Swaps in a minibinder against GDP-mannose pyrophosphatase

A tryptophan on a beta strand was the most distinctive residue at this site on bacterial GDP-mannose pyrophosphatase, a surface that also included neighbouring strands, loops and a helix bearing charged side chains. The binder was a helical minibinder of 93 residues. Every structure and binding effect described here was predicted by computation, not measured.

Target sequence: MHEDEIRFPNGQSGIYGLVEKTDFALVVPQHADGRFQMVEQYRYPVSGRFWEFPAGALEENPDADPTEIARTELEEETGLRAQVMTKLGEQFPASGLTTNVCHIYLATGLEPGPTERESQEADMITAKFSRAEIIEMINKGAVKDSLTISAFGLLAIADWG

Starting binder sequence: SKEEKRELIKIIRELLAKLYDNYNGDKDAHEELVNILRDYFGDDIKGMSPDEGLDYFVEWLEKNDPEFAEEFKKSAVFKATMLRALQAFRKQQ

Structure prediction before any mutation:
């Protein structure tokens, strides 16, 4: 948590609180049958379990490649590897507070990874859902992660065109 | 017995309905569902992943209440709720 002194265009000064965070990579894994792979885990800050697309922070490595982080998180959380990674866009997790960016990818050509995945945390589960099922889950609160919903929204927007 | 299974299914349906309307807000309903998995299904699903346990439950439901089994399979929230309960059961093992 940082507080920065800032100067407004009118010459006045103020204090702005912010949190420096590393960027994220978020991956939307889509199977050939059109269903999406999701993960479910406990989120301590909100005291609940929610379904999300796989995601992970980029490490504090200046050479970190968001695409490779996305591939790694996909395999670690679901046991899947993707033949194709397509960048969908970038989103701000909390642009009024945090400095980071979420890099969002569509992963297709999904296959089981070559390494027997070390079991995810004993707490995490993974399963497949159709587009209609995810819509139901969003409407009923089983999916509440804003970046997951934004990524799903980017896919929907592509279909509108 | 058939009567015991019918009553069990009625209870499961009621718990799933409560959690459908309040996915994370009814901790008592969640805990009761986990208790049912332990007490009635535990020997059958011990050692299964949540996905395997879900398949077992759906097959059991198809045999014992095909109409509710069809309703269950159409709901993502019912599936998500059961997967969560199965994982909680697995962690207790």
């Amino acid at each position: 948590m940082h507080e920065d002194e800032i100067r407004f265009p009118n010459g006045q000064s103020g204090i702005y609180g912010l949190v420096e965070k590393t960027d994220f990579a978020l991956v939307v894994p889509q199977h050939a049958d059109g269903r999406f792979q999701m993960v479910e885990q406990y989120r301590y800050p909100v005291s609940g379990r929610f379904w999300e697309f796989p995601a992970g922070a980029l490490e504090e490595n200046p050479d970190a490649d968001p695409t490779e982080i996305a591939r790694t998180e996909l395999e670690e959380e679901t046991g899947l590897r993707a033949q194709v990674m397509t960048k969908l866009g970038e989103q701000f997790p909390a642009s009024g507070l945090t400095t980071n960016v979420c890099h969002i990818y569509l992963a297709t050509g999904l296959e089981p990874g070559p390494t027997e995945r070390e079991s995810q945390e004993a707490d995490m589960i993974t399963a497949k859902f159709s587009r209609a099922e995810i819509i139901e889950m969003i409407n009923k609160g089983a999916v509440k992660d804003s970046l997951t919903i934004s990524a799903f929204g980017l896919l929907a927007i592509a279909d509108w065109g | 017995s058939k009567e015991e299974k019918r009553e069990l299914i009625k209870i499961i349906r009621e718990l799933l309905a409560k959690l459908y309307d309040n996915y994370n807000g009814d901790k008592d309903a969640h805990e009761e569902l986990v208790n049912i998995l332990r007490d009635y299904f535990g020997d059958d699903i011990k050692g299964m992943s949540p996905d395997e346990g879900l398949d077992y439950f759906v097959e059991w439901l198809e045999k014992n209440d095909p109409e509710f089994a069809e309703e269950f399979k159409k709901s993502a929230v019912f599936k998500a709720t059961m997967l969560r309960a199965l994982q909680a059961f697995r962690k207790q093992q």

At the start, the binder's fifth helix ran from target Glu133 and Glu136, across Trp51, to Ile125 and Asp123. Its first helix and the following loop added further contacts. Each trial was compared with the baseline, meaning the best design up to that point.

Trial 1. Swapping aspartate 51 to asparagine, in the binder's third helix, raised predicted affinity. The aspartate had only grazed target Thr126 and Ala127, whereas the asparagine formed a hydrogen bond to the backbone of Thr126. An amide can donate a hydrogen bond as well as accept one, which may have suited this strand better than a carboxylate did. Asn51 entered the baseline.

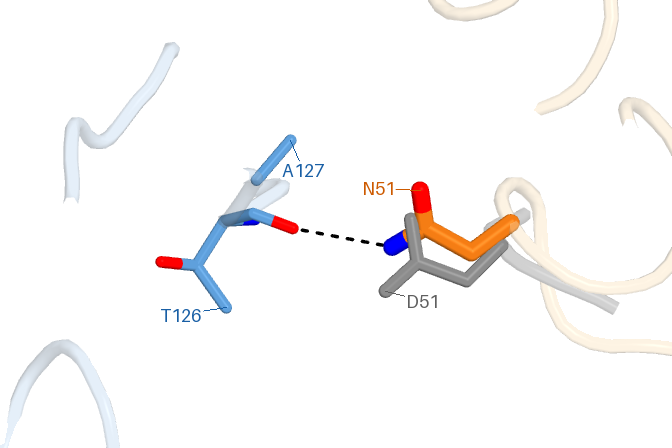
Binder aspartate 51 to asparagine beside target Thr126 and Ala127, with the old side chain in gray, the new one in orange and target residues in blue. Each close-up shows one of several predicted models, with close polar atoms joined by dashes; only those that persist from model to model count as bonds in the text.

Trial 2. Alanine 76 to asparagine, at the start of the binder's fifth helix, made predicted affinity fall sharply. The alanine had rested against target Glu133 and Met137, with its backbone hydrogen-bonded to Glu136. The variant could not be placed reliably on the target, so a poor fit for the larger, polar group was only an inference.

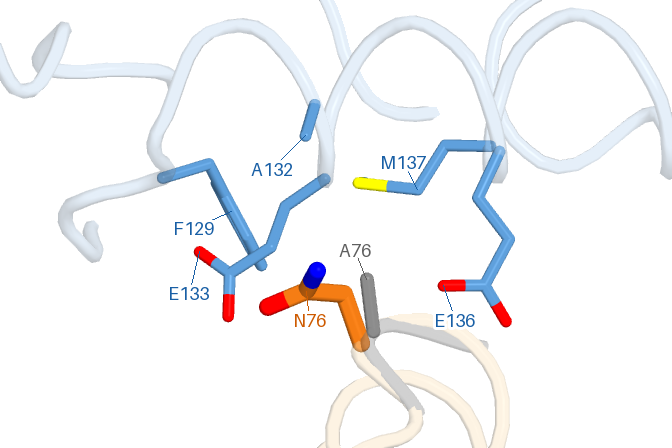
Binder alanine 76 to asparagine, overlaid on the earlier design's pose, with target Glu133, Glu136 and Met137.

Trial 3. With valine 77 to tyrosine, also in the fifth helix, predicted affinity fell steeply. The ring kept the valine's contacts with target Glu136 and Lys140, reached Met137 and Ala142, and hydrogen-bonded to the Lys140 backbone. Binder Tyr23 also gained a bond to target Glu40. However, binder Ser75 and Ala76 lost their hydrogen bonds to Glu136, suggesting that the bulky ring had displaced the start of the helix.

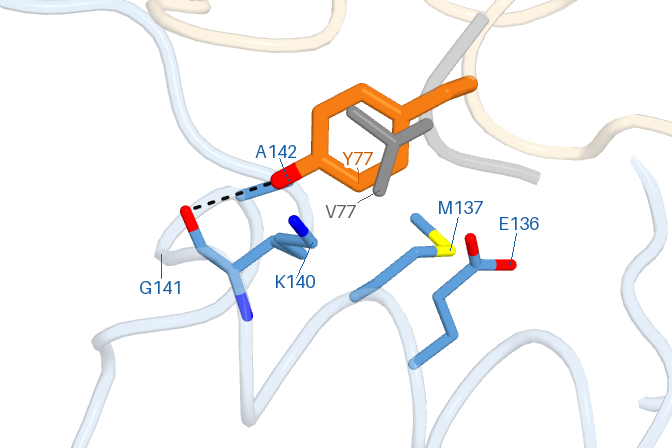
Binder valine 77 to tyrosine among target Glu136, Met137, Lys140 and Ala142.

Trial 4. Leucine 83 to alanine, midway along the fifth helix, brought a large fall in predicted affinity. The leucine had lain against target Trp51, and no dependable binding arrangement emerged without it. A methyl group was probably too short to cover the broad indole ring.

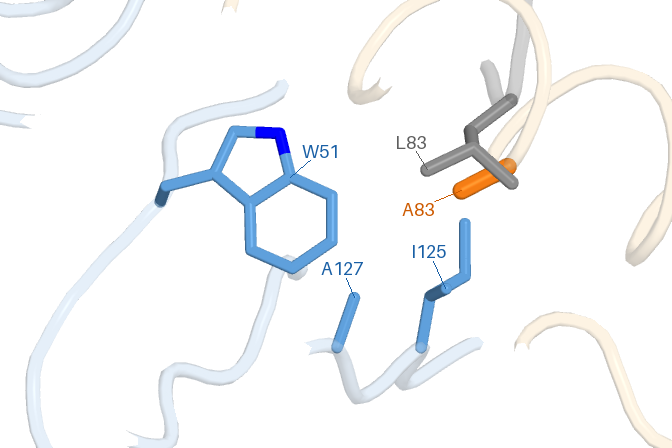
Binder leucine 83 to alanine near target Trp51, Ile125 and Ala127.

Trial 5. After the swap of alanine 76 to tyrosine, predicted affinity fell far below the baseline. The tyrosine touched target Glu133 but gave up the Met137 contact and the backbone bond to Glu136. Binder Ser75 also lost its bond to Glu136, although Tyr23 gained one to target Glu40. As in trial 3, a large ring appeared to unsettle this end of the helix.

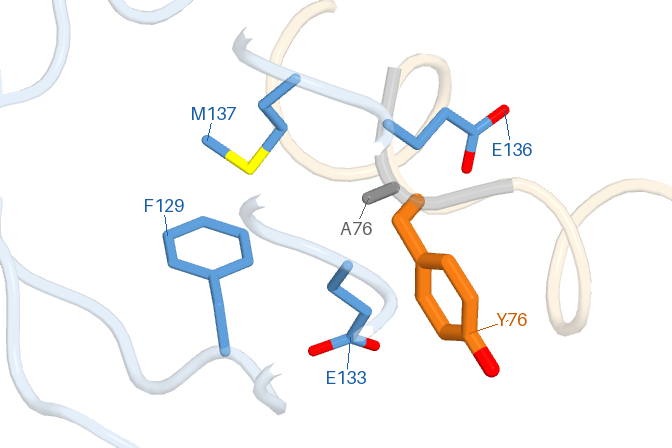
Binder alanine 76 to tyrosine with target Phe129, Glu133, Glu136 and Met137.

Trial 6. Asparagine 51 to glutamate was paired with lysine 91 to arginine, near the binder's C terminus, and predicted affinity fell. The glutamate leaned on target Ala127 in place of the hydrogen bond to Thr126. The arginine kept the salt bridge to target Asp123 but put its positive charge near target Arg49. Either the lost bond or the repulsion could have been responsible.

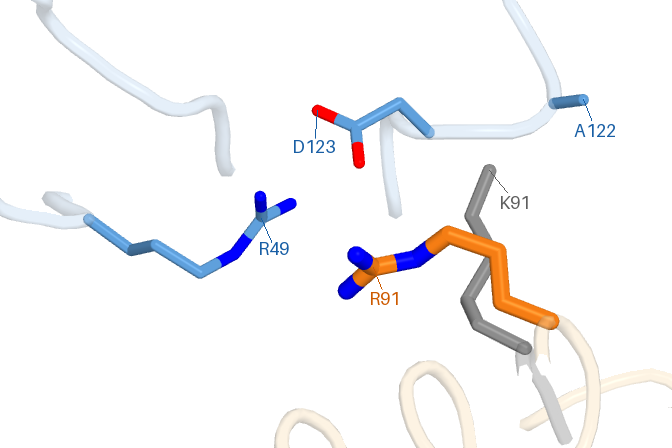
Binder lysine 91 to arginine beside target Arg49, Ala122 and Asp123.

Trial 7. Together, alanine 76 to leucine and leucine 83 to arginine sent predicted affinity sharply down. No reliable complex was obtained. The first swap added bulk where alanine had met target Glu133 and Met137, and the second put a charge where leucine had met target Trp51. Both were plausible causes, and this trial did not separate them.

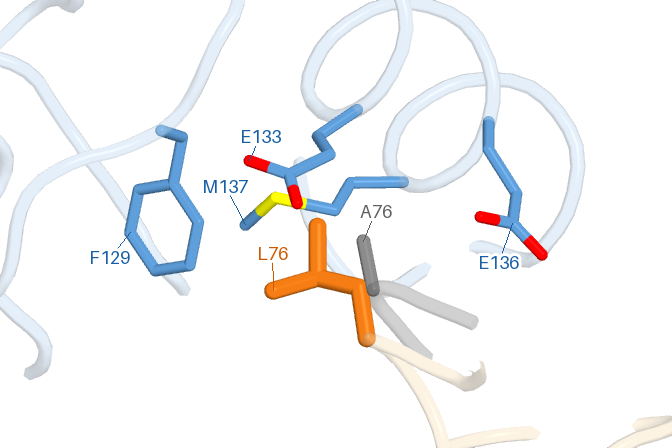
Binder alanine 76 to leucine near target Phe129, Glu133, Glu136 and Met137.

Trial 8. Alanine 76 to tryptophan with leucine 83 to methionine produced a large fall in predicted affinity. The tryptophan spread over target Phe129, Glu133, Glu136, Met137, Lys140 and Ala142, but the methionine left Trp51 and only brushed Ile125 to Ala127. Binder Tyr20 lost its hold on target Glu136 and Lys140, and binder Asn24 came away from target Phe50. Binder Tyr23 and Arg84 found target Glu40, with Arg84 also nearing the like charge of Arg49. The binder seemed to have shifted, trading established contacts for less useful ones.

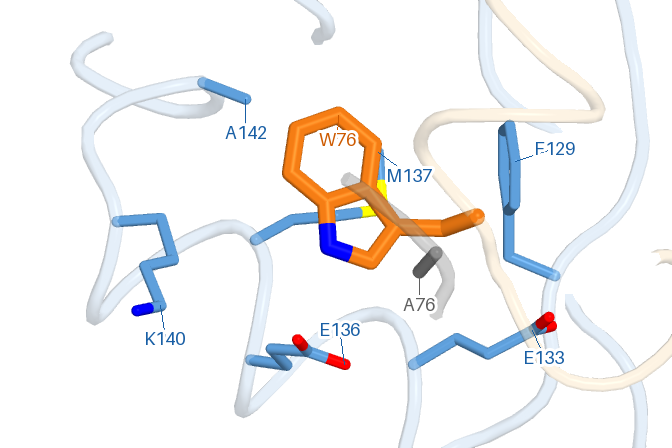
Binder alanine 76 to tryptophan among target Phe129, Glu133, Glu136, Met137, Lys140 and Ala142.

Trial 9. When tyrosine 23 to methionine, in the loop after the first helix, was combined with alanine 76 to histidine, predicted affinity fell heavily. In the baseline, Tyr23 had touched target Ala142, and Ala76 had sat against the target helix. The variant's position was too uncertain to read contacts from, though crowding by the histidine ring would fit the earlier results at position 76.

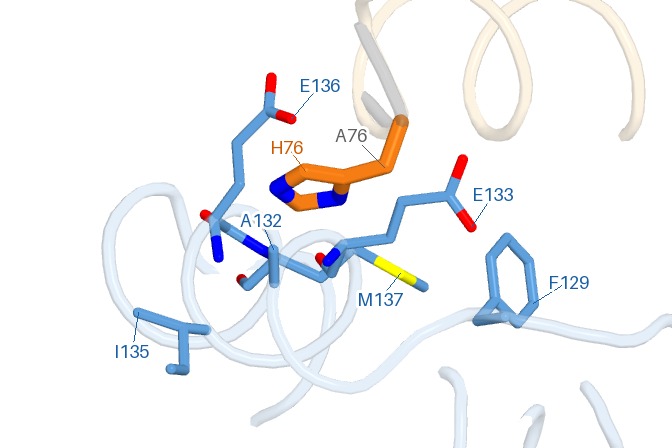
Binder alanine 76 to histidine, overlaid on the earlier design's pose, with target Phe129, Glu133, Glu136 and Met137.

Trial 10. Arginine 84 to leucine, in the fifth helix, lowered predicted affinity greatly. Both side chains lay against target Arg49, so the contacts did not explain the result. Removing a positive charge beside another might have looked helpful, but the arginine's length or polarity may have mattered more.

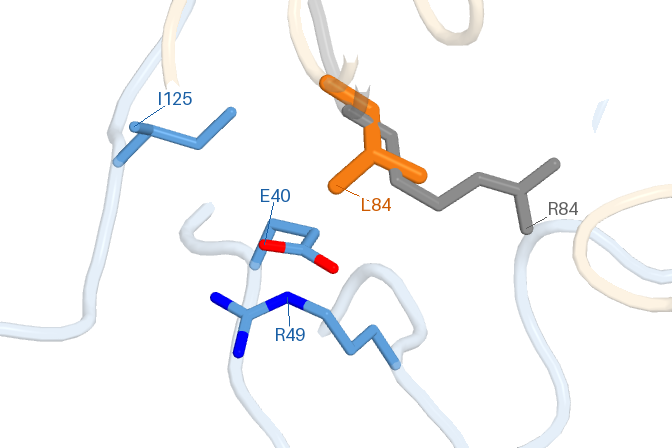
Binder arginine 84 to leucine with target Glu40, Arg49 and Ile125.

Trial 11. Alanine 76 to proline came with glutamine 87 to leucine, both in the fifth helix, and predicted affinity rose. The proline kept the contacts with target Glu133 and Met137 and also nestled against Phe129 and Glu136. Its compact ring is well tolerated at the start of a helix and may have filled the space without crowding it. The leucine stayed on target Ile125 but gave up the glutamine's hydrogen bonds to the backbone of Ala122 and Asp123, while binder Leu83 also reached Ile125.

Elsewhere, binder Ser75 lost its bond to target Glu136, Lys79 lost its salt bridge to target Glu133, and Lys91 moved near target Arg49. Better nonpolar packing probably outweighed these costs, although neither swap could be credited alone. Both were carried forward.

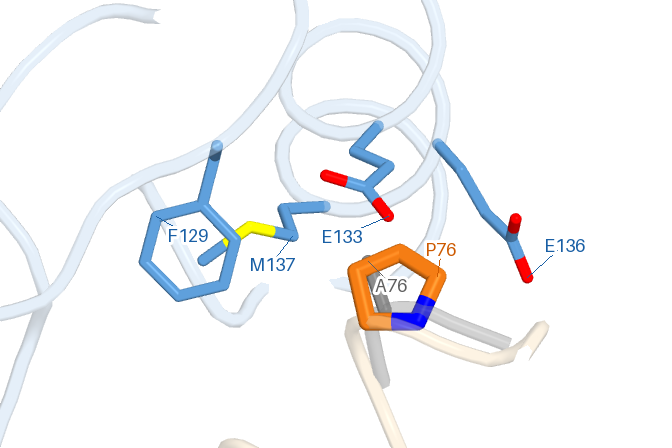
Binder alanine 76 to proline beside target Phe129, Glu133, Glu136 and Met137.

Trial 12. Asparagine 24 to aspartate, in the loop after the first helix, gave a rise in predicted affinity. Both residues rested on target Phe50, so the contacts offered no direct explanation. The new negative charge may have suited nearby target Arg49 while leaving the side chain's shape almost unchanged. Asp24 joined the baseline.

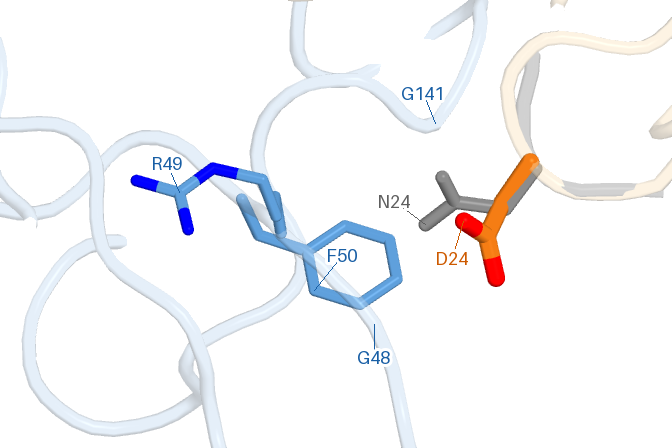
Binder asparagine 24 to aspartate near target Gly48, Arg49, Phe50 and Gly141.

Trial 13. On swapping proline 50 to isoleucine, at the start of the third helix, predicted affinity fell sharply. The contact with target Ile125 persisted and so did not account for the loss. Proline's rigidity may have helped to shape the helix start and position the neighbouring Asn51.

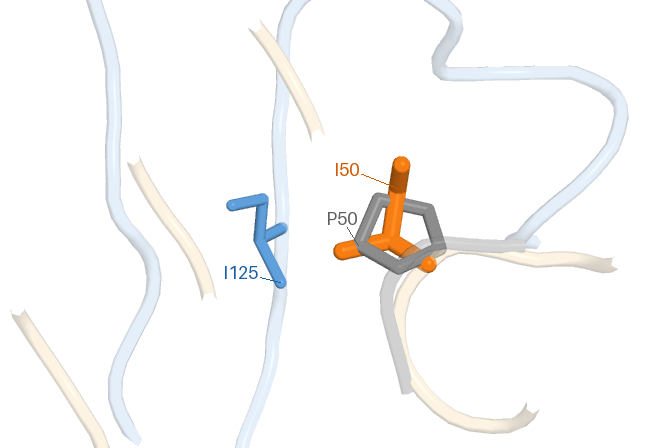
Binder proline 50 to isoleucine beside target Ile125.

Trial 14. Aspartate 24 to leucine and lysine 79 to isoleucine were made together, and predicted affinity fell a long way. The aspartate had touched target Phe50, while the lysine, in the fifth helix, had lain along target Phe129 and hydrogen-bonded to the Lys128 backbone. The variant had no trustworthy placement. Neither nonpolar replacement could supply a charge or a side-chain hydrogen bond, but their separate costs remained unknown.

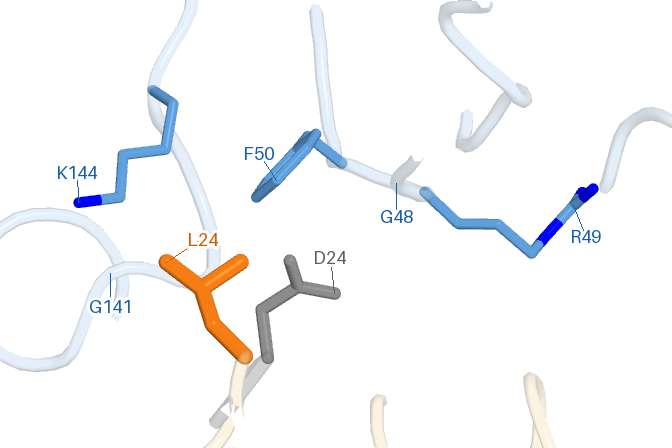
Binder aspartate 24 to leucine with target Arg49, Phe50 and Lys144.

Trial 15. Valine 77 to asparagine caused a steep fall in predicted affinity. The valine had fitted against target Glu136, Met137 and Lys140, and the variant could not be docked with any certainty. Taken with the tyrosine of trial 3, this suggested that the position needed a side chain both small and nonpolar.

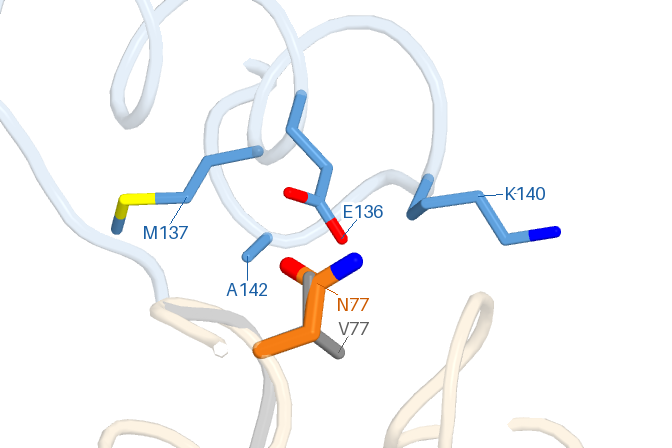
Binder valine 77 to asparagine, overlaid on the earlier design's pose, with target Glu136, Met137 and Lys140.

Trial 16. Tyrosine 23 to methionine, this time alone, made predicted affinity fall far. The tyrosine had covered target Gly141 and Ala142, whereas the methionine scarcely reached Ala142. Binder Asp21 lost its salt bridge to target Lys140, and Val77 lost contact with target Glu136. Binder Arg84 gained a salt bridge to target Glu40 and a bond to the Arg49 backbone, while approaching that residue's positive charge. A flat ring probably seated this loop better than a flexible chain could.

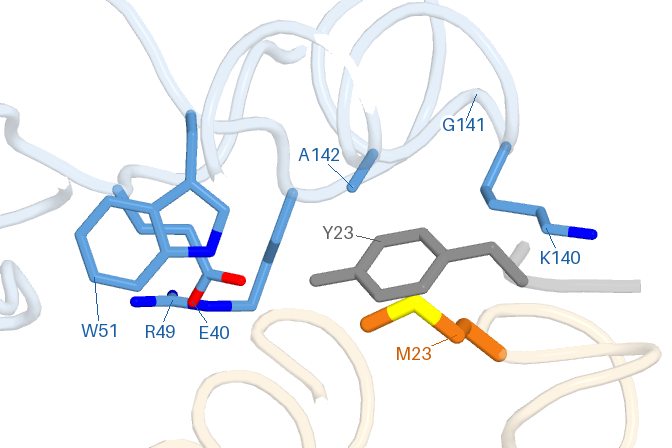
Binder tyrosine 23 to methionine among target Trp51, Lys140, Gly141 and Ala142.

Trial 17. With aspartate 24 to histidine, predicted affinity fell. The histidine kept the contact with target Phe50 and added a hydrogen bond to the Val46 backbone, while binder Leu87 gained contact with target Arg49. These additions apparently did not make up for losing a small, negatively charged side chain, consistent with trial 12.

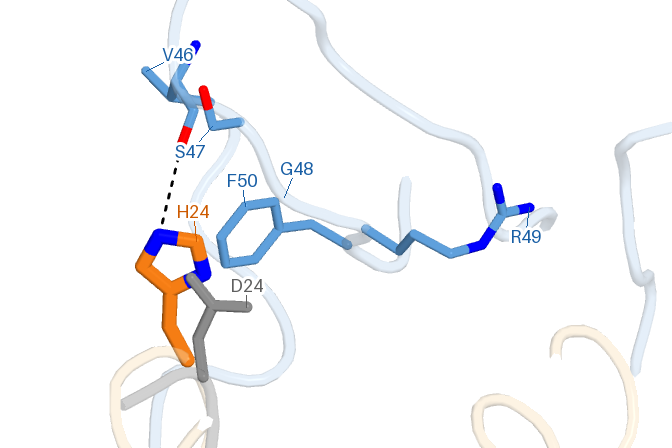
Binder aspartate 24 to histidine near target Val46, Arg49 and Phe50.

The best design was the baseline set in trial 12, with predicted affinity far above that of the start and a confidently modelled interface. It carried asparagine 24 to aspartate, aspartate 51 to asparagine, alanine 76 to proline and glutamine 87 to leucine.

Final binder sequence: SKEEKRELIKIIRELLAKLYDNYDGDKDAHEELVNILRDYFGDDIKGMSPNEGLDYFVEWLEKNDPEFAEEFKKSPVFKATMLRALLAFRKQQ

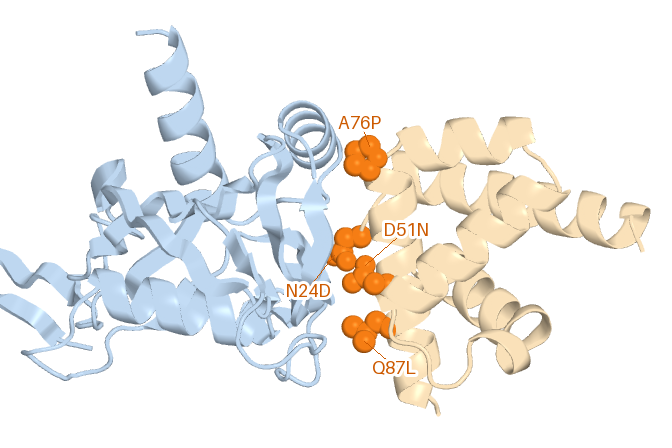
The whole final complex, with the target in pale blue, the binder in pale orange and the side chains that differ from the start as orange spheres.

The predictions favored a binder whose fifth helix lay closely along the target. At its start, compact nonpolar residues, Pro76 and Val77, fitted the target helix around Glu136 and Met137. Further along, binder Ala80 and Leu83 covered target Trp51, and Leu83 and Leu87 met target Ile125, although Pro76 and Leu87 were only tested together. Arginine was strongly preferred to leucine at binder position 84. Around this core, the favored binder residues were an aromatic Tyr23 over target Gly141 and Ala142, a small acidic Asp24 beside target Phe50, and a rigid Pro50 followed by Asn51, whose amide bonded to the target's Thr126 backbone.

The predictions disfavored bulky or polar side chains at binder positions 76 and 77, shortening Leu83, and replacing Tyr23 with methionine or Pro50 with isoleucine. Extra contacts alone were a poor guide: several larger side chains touched more of the target while predicted affinity fell.